Designing a minibinder for a Micromonosporaceae cellulose binding domain

A tryptophan on an exposed strand, its broad indole ring flanked by glutamines and a leucine, was the landmark of this site. The target was a cellulose binding domain-containing protein from Micromonosporaceae, and the binder was a helical protein of 80 residues. All structures and binding effects described here were computed, and none was measured.

Target sequence: MVDQWAGLSPAAGCTASYRVPGQWQGGFQGEVTVRDSGTAPVSGWSVRFAFADGQRISQPWNARLTQSGAEVTAGSTGWNGALTPGARAAFGFLASTSGGTTTGPVSCTAT

Starting binder: SSEDDEKFIKALEEFVRIVQEEGMEELRKLAKAGKVSDEELRKFIKKILPKVSDKYKELFKNEKNQKIMITILRHMVSNA

Computed backbone of the complex, before any changes:
């Protein structure tokens, strides 16, 4: 049986989860929650995910966000990047879609 | 129609941009004071409405649309 703890040293790390708190015809609100998942504080974070259904972000908040094709990259701002273990930050956006609202896997990289 | 859907999307974009540019200090103060009920956030929306393009103002008086706007506002100041 493999232990859930794979590493032996403290490491800065983060996880991100995605949800759709609001949706209307042709558009939706996305929300990403970032959490310090490691045993050390982080000073910043970068989230990456890809849309599968041609979604286009038009208005992000609480992140420095760019979209290239389907790929979205969102980095922390100067005020929400520092997190202690277990702490959270969130960012969100408005997006258009002609199909679904889901993403591929959402990854987080701590800095 | 698709034209009405596009208009609402653009209205939301303008609303969020104006909040980000001119309303975040007040919105964060409301959040710190725990004043983020639907009623409190509808009051906040009323303060932002004069700053929104006239063509969008009627869209934001609709109760269903206000609930969408409230959900957005609450998440803009959420610490998760």
């Amino acid at each position: 049986m493999v232990d859930q703890w794979a590493g032996l040293s403290p490491a800065a790390g983060c996880t991100a989860s995605y949800r759709v708190p609001g949706q209307w015809q042709g558009g939706f609100q996305g929300e990403v929650t970032v959490r310090d998942s490691g045993t050390a504080p982080v000073s910043g974070w970068s989230v990456r995910f890809a849309f599968a259904d041609g979604q286009r972000i038009s208005q992000p908040w609480n992140a420095r966000l760019t979209q290239s094709g389907a790929e979205v990259t969102a980095g922390s701002t100067g005020w929400n990047g520092a997190l202690t273990p277990g702490a959270r930050a969130a960012f969100g956006f408005l997006a258009s879609t002609s199909g679904g609202t889901t993403t591929g896997p959402v990854s987080c990289t701590a800095t | 129609s698709s034209e009405d859907d596009e208009k609402f999307i653009k209205a939301l974009e303008e609303f969020v941009r104006i909040v980000q540019e001119e309303g975040m200090e007040e919105l964060r103060k409301l959040a710190k004071a725990g004043k983020v009920s639907d009623e409190e956030l509808r009051k906040f929306i009323k303060k932002i409405l004069p700053k929104v393009s006239d063509k969008y103002k009627e869209l934001f008086k609709n109760e269903k649309n206000q609930k969408i706007m409230i959900t957005i506002l609450r998440h803009m100041v959420s610490n998760a």

The binder lay with helices 1 and 4 across that tryptophan, the target's Trp61, and also reached the target's Trp24. Each mutant was compared with the parent, the best design up to that point, which at first was the starting binder.

Val16→Glu in binder helix 1 was predicted to weaken binding greatly. The valine had packed against the target's Gln59, Trp61 and Leu94, whereas the mutant could not be placed reliably on the target. Burying a carboxylate against such a largely nonpolar surface probably cost too much lost hydration.

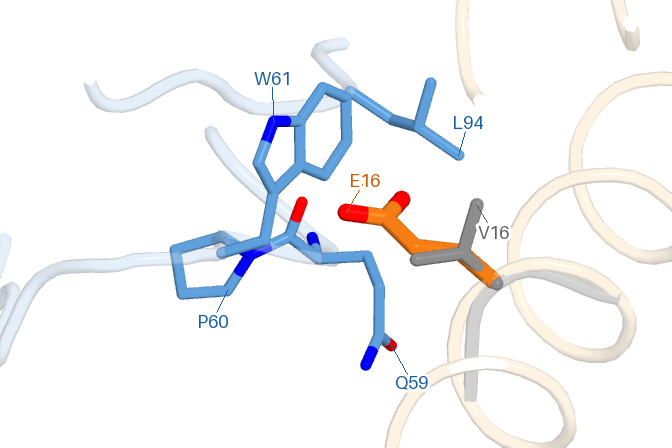
Val16→Glu, laid onto the parent's pose beside target Gln59, Trp61 and Leu94, with the old side chain gray, the new one orange and target residues blue. These views use one predicted model apiece and draw its polar contacts as dashes; the text goes by what most predictions agree on, which may be fewer bonds.

The binder with Leu12→Ile and Arg17→Ser was a predicted match for the parent. Ile12 kept the leucine's contact with target Trp24 and added target Leu94. Ser17 hydrogen-bonded to target Gln59, which the arginine had only grazed, but binder Gln20 lost its own bond to that residue. The gains and losses may have cancelled.

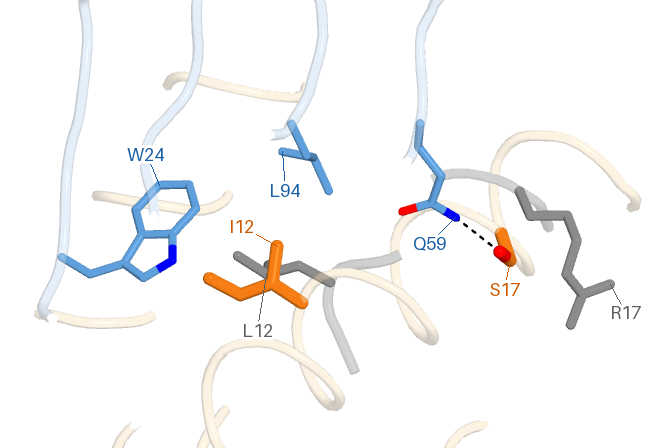
Leu12→Ile and Arg17→Ser with target Trp24, Gln59 and Leu94.

For the Gln20→His and Asn79→Lys mutant, the computed result was a loss of binding. Gln20 had hydrogen-bonded to the target's Gln59 and the backbone of its Pro60, while the histidine only rested against target Trp61. Binder residue 79 exchanged a faint contact with target Ala89 for faint ones with target Trp79 and Arg88. The missing hydrogen bonds were a plausible cause, although a lysine near an arginine could also have contributed.

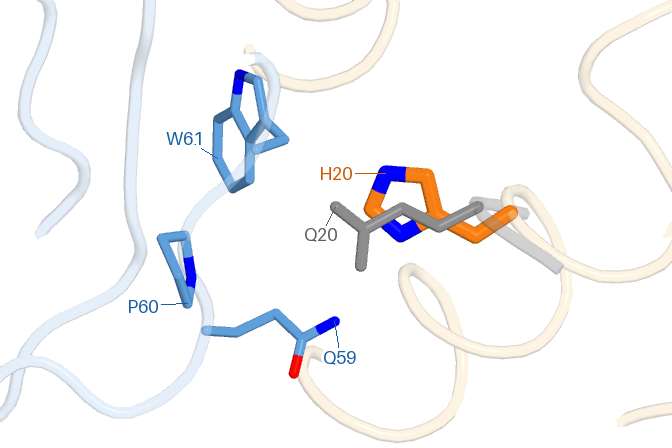
Gln20→His with target Gln59, Pro60 and Trp61.

Asp5→Lys and Ile72→Val together lowered the predicted affinity. Lys5 lay against target Gln25, as the aspartate had. In helix 4, Ile72 had covered the target's Gln29, Trp61 and Leu94, and the shorter valine no longer reached Leu94. Poorer filling may have explained the loss, but the charge reversal was not tested separately.

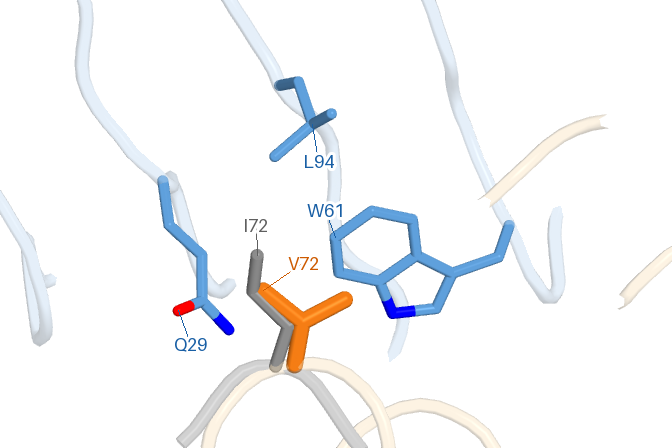
Ile72→Val with target Gln29, Trp61 and Leu94.

With Val36→Leu and Thr71→Ser, the binder was expected to bind about as well as the parent. Loop residue 36 had no lasting contact with the target in either form. Thr71 had packed on target Pro21, and the serine, lacking its methyl group, hydrogen-bonded to target Gln29 instead, in what seemed an even trade.

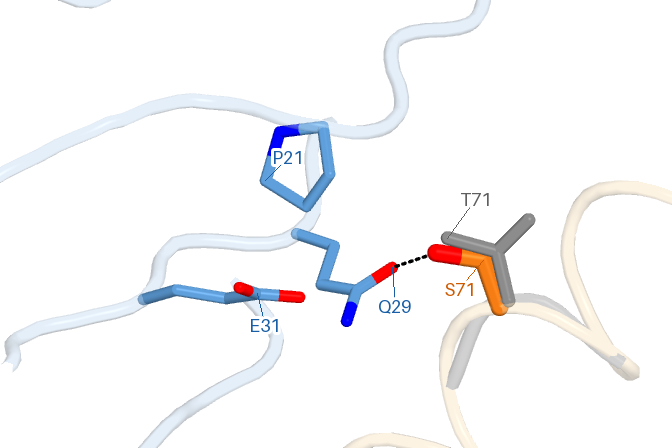
Thr71→Ser with target Pro21, Gln29 and Glu31.

Modelling the His75→Phe and Ser78→Tyr mutant gave a drop in binding relative to the parent. Phe75 still lay against the target's Pro21 and Glu31 but could not make the histidine's hydrogen bond to target Arg19. Ser78 had brushed target Ala90, and the tyrosine found no steady partner. A bulky nonpolar ring beside a glutamate may have been unfavorable, although either substitution could have been responsible.

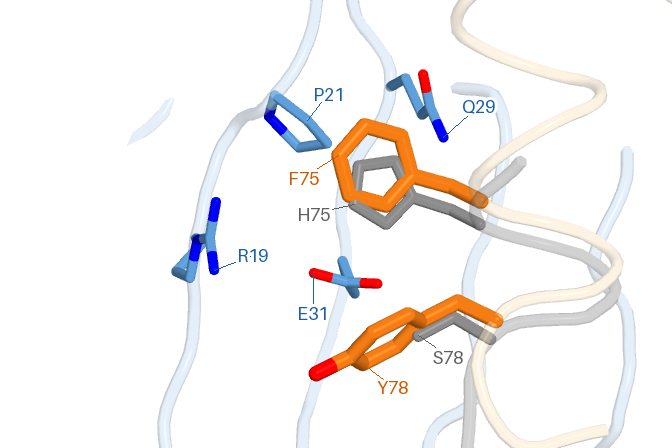
His75→Phe and Ser78→Tyr with target Arg19, Pro21, Gln29 and Glu31.

Arg28→Glu and Ile68→Val weakened binding in the prediction. The arginine's slight contact with target Trp79 disappeared, and Val68 still met target Trp24, though with one carbon fewer than isoleucine. Thinner cover of that ring or the reversed charge might have mattered, and the contacts did not settle which.

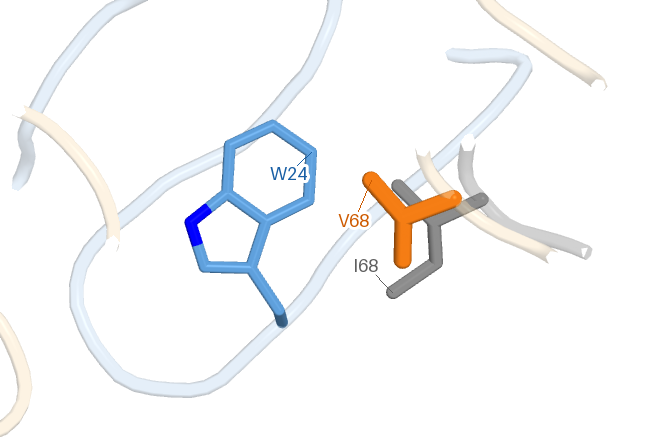
Ile68→Val with target Trp24.

The binder carrying Arg28→Gln and Ser78→Tyr was comparable to the parent in computed affinity. Gln28 also lost touch with target Trp79. This time Tyr78 hydrogen-bonded to the target's Arg88 and packed on its Ala89 and Ala90, without a net benefit. That the tyrosine was tolerated here shifted suspicion toward Phe75 in the earlier pair.

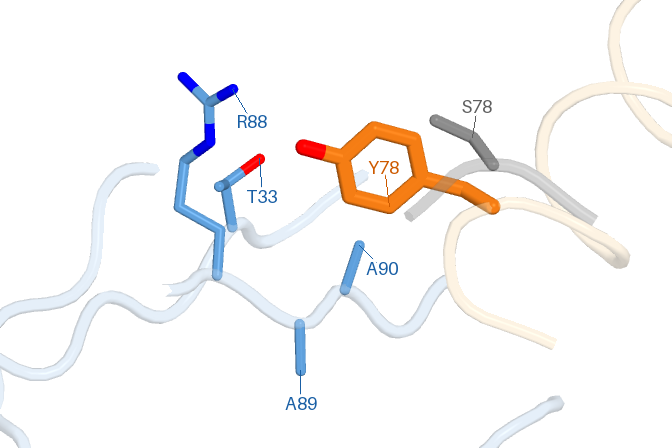
Ser78→Tyr with target Thr33, Arg88, Ala89 and Ala90.

For Ile72→Leu alone, the predicted result was weaker binding. Leucine touched the same target residues as isoleucine, Gln29, Trp61 and Leu94, so its partners did not explain the loss. The two side chains have equal size but branch at different carbons, which suggested that exact shape mattered here.

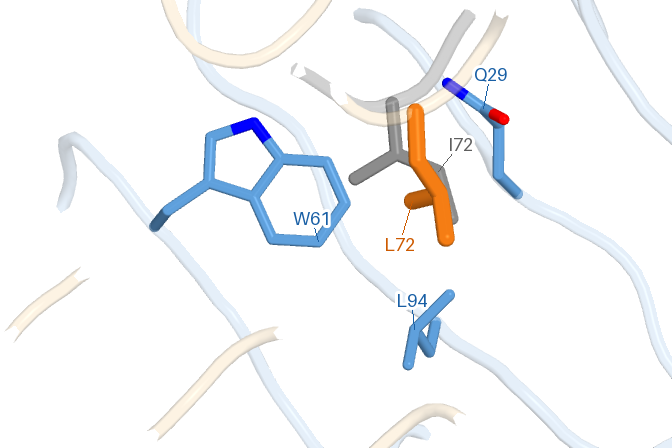
Ile72→Leu with target Gln29, Trp61 and Leu94.

Ala80→Gln, at the binder's C terminus, left modelled binding essentially unchanged. The alanine had made no stable contact, and the glutamine only skimmed target Trp79. A polar side chain at a chain end can remain in water at little cost.

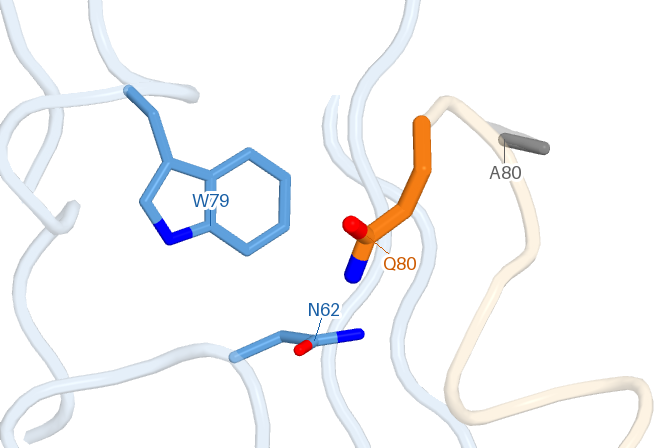
Ala80→Gln, with the parent laid onto the new pose, near target Asn62 and Trp79.

The Met76→Asp mutant was predicted to be a far weaker binder than the parent. Met76, in helix 4, had lain against target Trp61 while its backbone hydrogen-bonded to target Asn62. With aspartate, no trustworthy binding arrangement emerged. A short, charged group was probably a poor replacement for a flexible nonpolar chain against the indole.

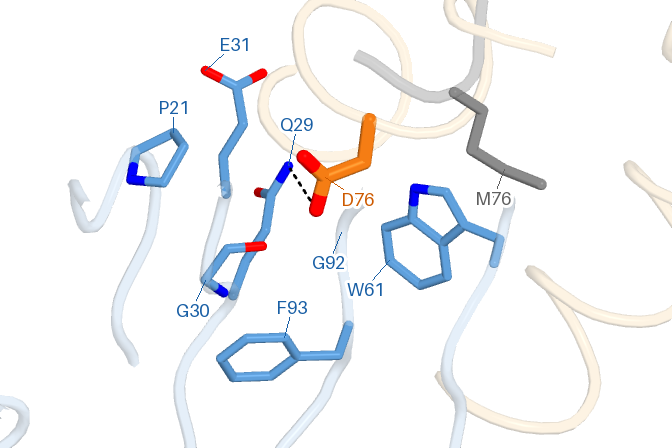
Met76→Asp among target residues including Gln29, Glu31, Trp61 and Gly92.

For Thr71→Asn with Asn79→Gly, the calculation gave parity with the parent. Asn71 gave up the packing on target Pro21 and only lightly touched target Gln29 and Glu31. Gly79 grazed target Trp79, where the asparagine had grazed target Ala89. Neither original side chain appeared essential.

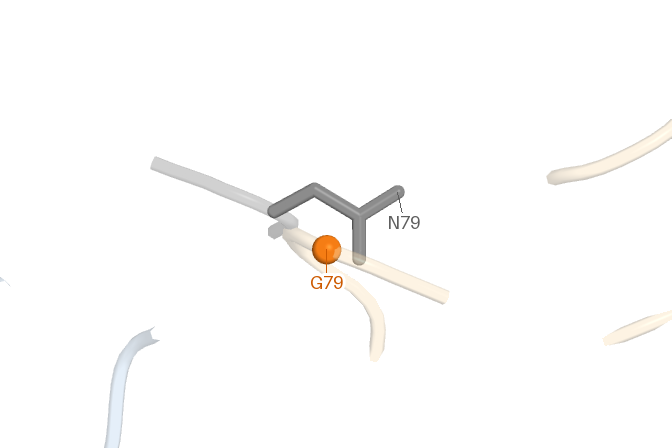
Asn79→Gly, with no target residue near enough to be drawn.

Leu12→Phe in helix 1 made little difference to predicted binding. The phenylalanine packed on target Trp24 just as the leucine had, and binder Asp5 gained a hydrogen bond to target Gln25. Together with the earlier isoleucine, this suggested that the position accepted several hydrophobic shapes.

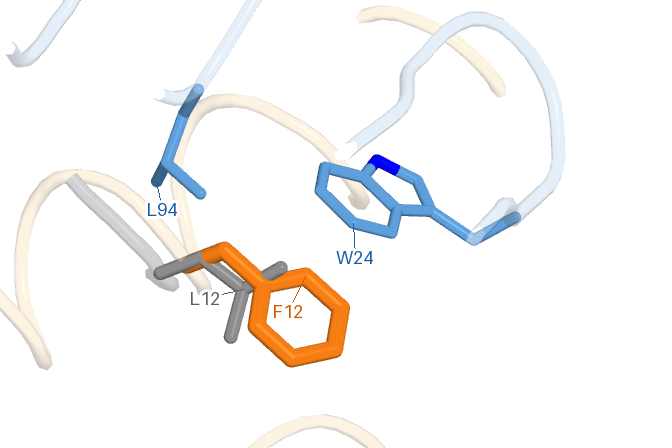
Leu12→Phe with target Trp24 and Leu94.

The binder with Ser2→Asn and Asn79→Phe was predicted to bind more strongly than the parent. Residue 2 stayed clear of the target before and after. Where Asn79 had hardly reached target Ala89, the phenylalanine lay across the target's Arg88, Ala89 and Ala90. Alanines and an arginine's aliphatic stem offer a ring a good surface, so Phe79 was the likelier source of the gain, though it was not tested alone. Both substitutions were carried forward in the new parent.

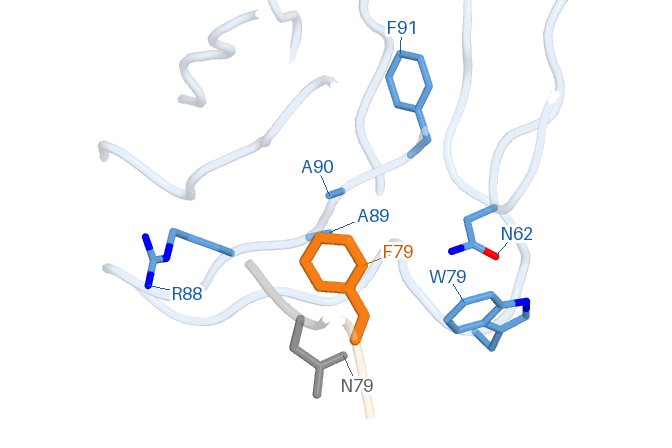
Asn79→Phe among target residues including Trp79, Arg88, Ala89 and Ala90.

When Ile72→Arg was modelled in this parent, the result was a large loss of binding. The isoleucine's packing on target Gln29, Trp61 and Leu94 gave way to a complex too uncertain to interpret. Arginine is long and charged, and presumably could not fit a spot where even leucine had fared worse.

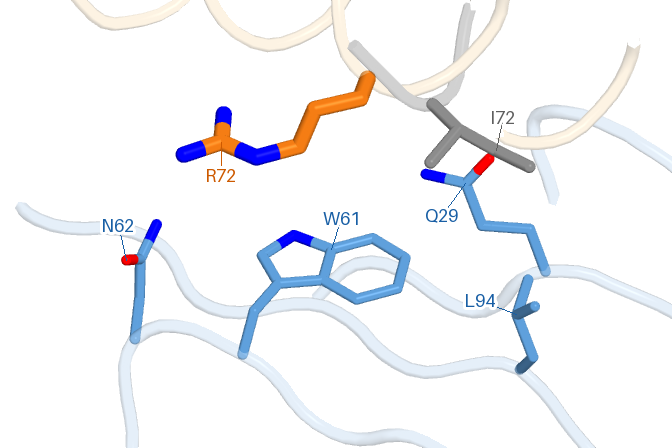
Ile72→Arg with target Gln29, Trp61, Asn62 and Leu94.

His75→Ser in helix 4 greatly strengthened predicted binding. The histidine had hydrogen-bonded to target Arg19 and leaned on target Pro21 and Glu31. Serine gave these contacts up, but hydrogen-bonded to target Glu31 and Trp61 and packed against the latter, while the backbone of binder Thr71 gained a bond to target Gln29. A small hydroxyl side chain probably let the helix settle more snugly and satisfied polar groups in a way that neither histidine nor phenylalanine had. This mutant became the parent.

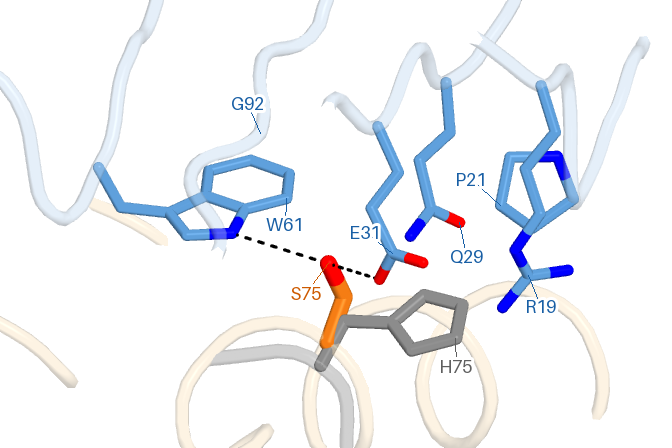
His75→Ser with target Arg19, Pro21, Gln29, Glu31, Trp61 and Gly92.

The best design overall thus carried Ser2→Asn, His75→Ser and Asn79→Phe. It was predicted to bind far better than the starting binder, and its interface was modelled with confidence.

Final binder: SNEDDEKFIKALEEFVRIVQEEGMEELRKLAKAGKVSDEELRKFIKKILPKVSDKYKELFKNEKNQKIMITILRSMVSFA

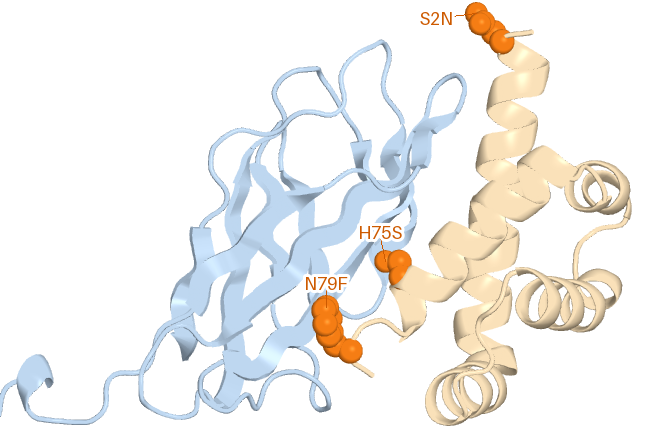
The final complex, with the target pale blue, the binder pale orange and the side chains that differ from the start as orange spheres.

The predictions favored a nonpolar core around the target's Trp61 and Leu94, built from binder Val16, Ile72 and Met76. A charge at any of these positions was very costly, and position 72 preferred isoleucine even to leucine. Target Trp24 was covered by binder Phe8, Leu12 and Ile68, with latitude at 12 and some reason to avoid shortening 68.

Around that core, the predictions favored a small hydrogen-bonding side chain at binder position 75, facing target Glu31 and Trp61, in preference to a ring. Less certainly, they favored keeping binder Gln20 for target Gln59 and Pro60, and placing an aromatic ring at binder position 79 over target Arg88 to Ala90. Binder positions 17, 36, 71 and 80 tolerated the changes tried. Above all, the predicted preference was for close nonpolar packing and well-placed hydrogen bonds at target Trp61, with charged binder side chains kept out of that core.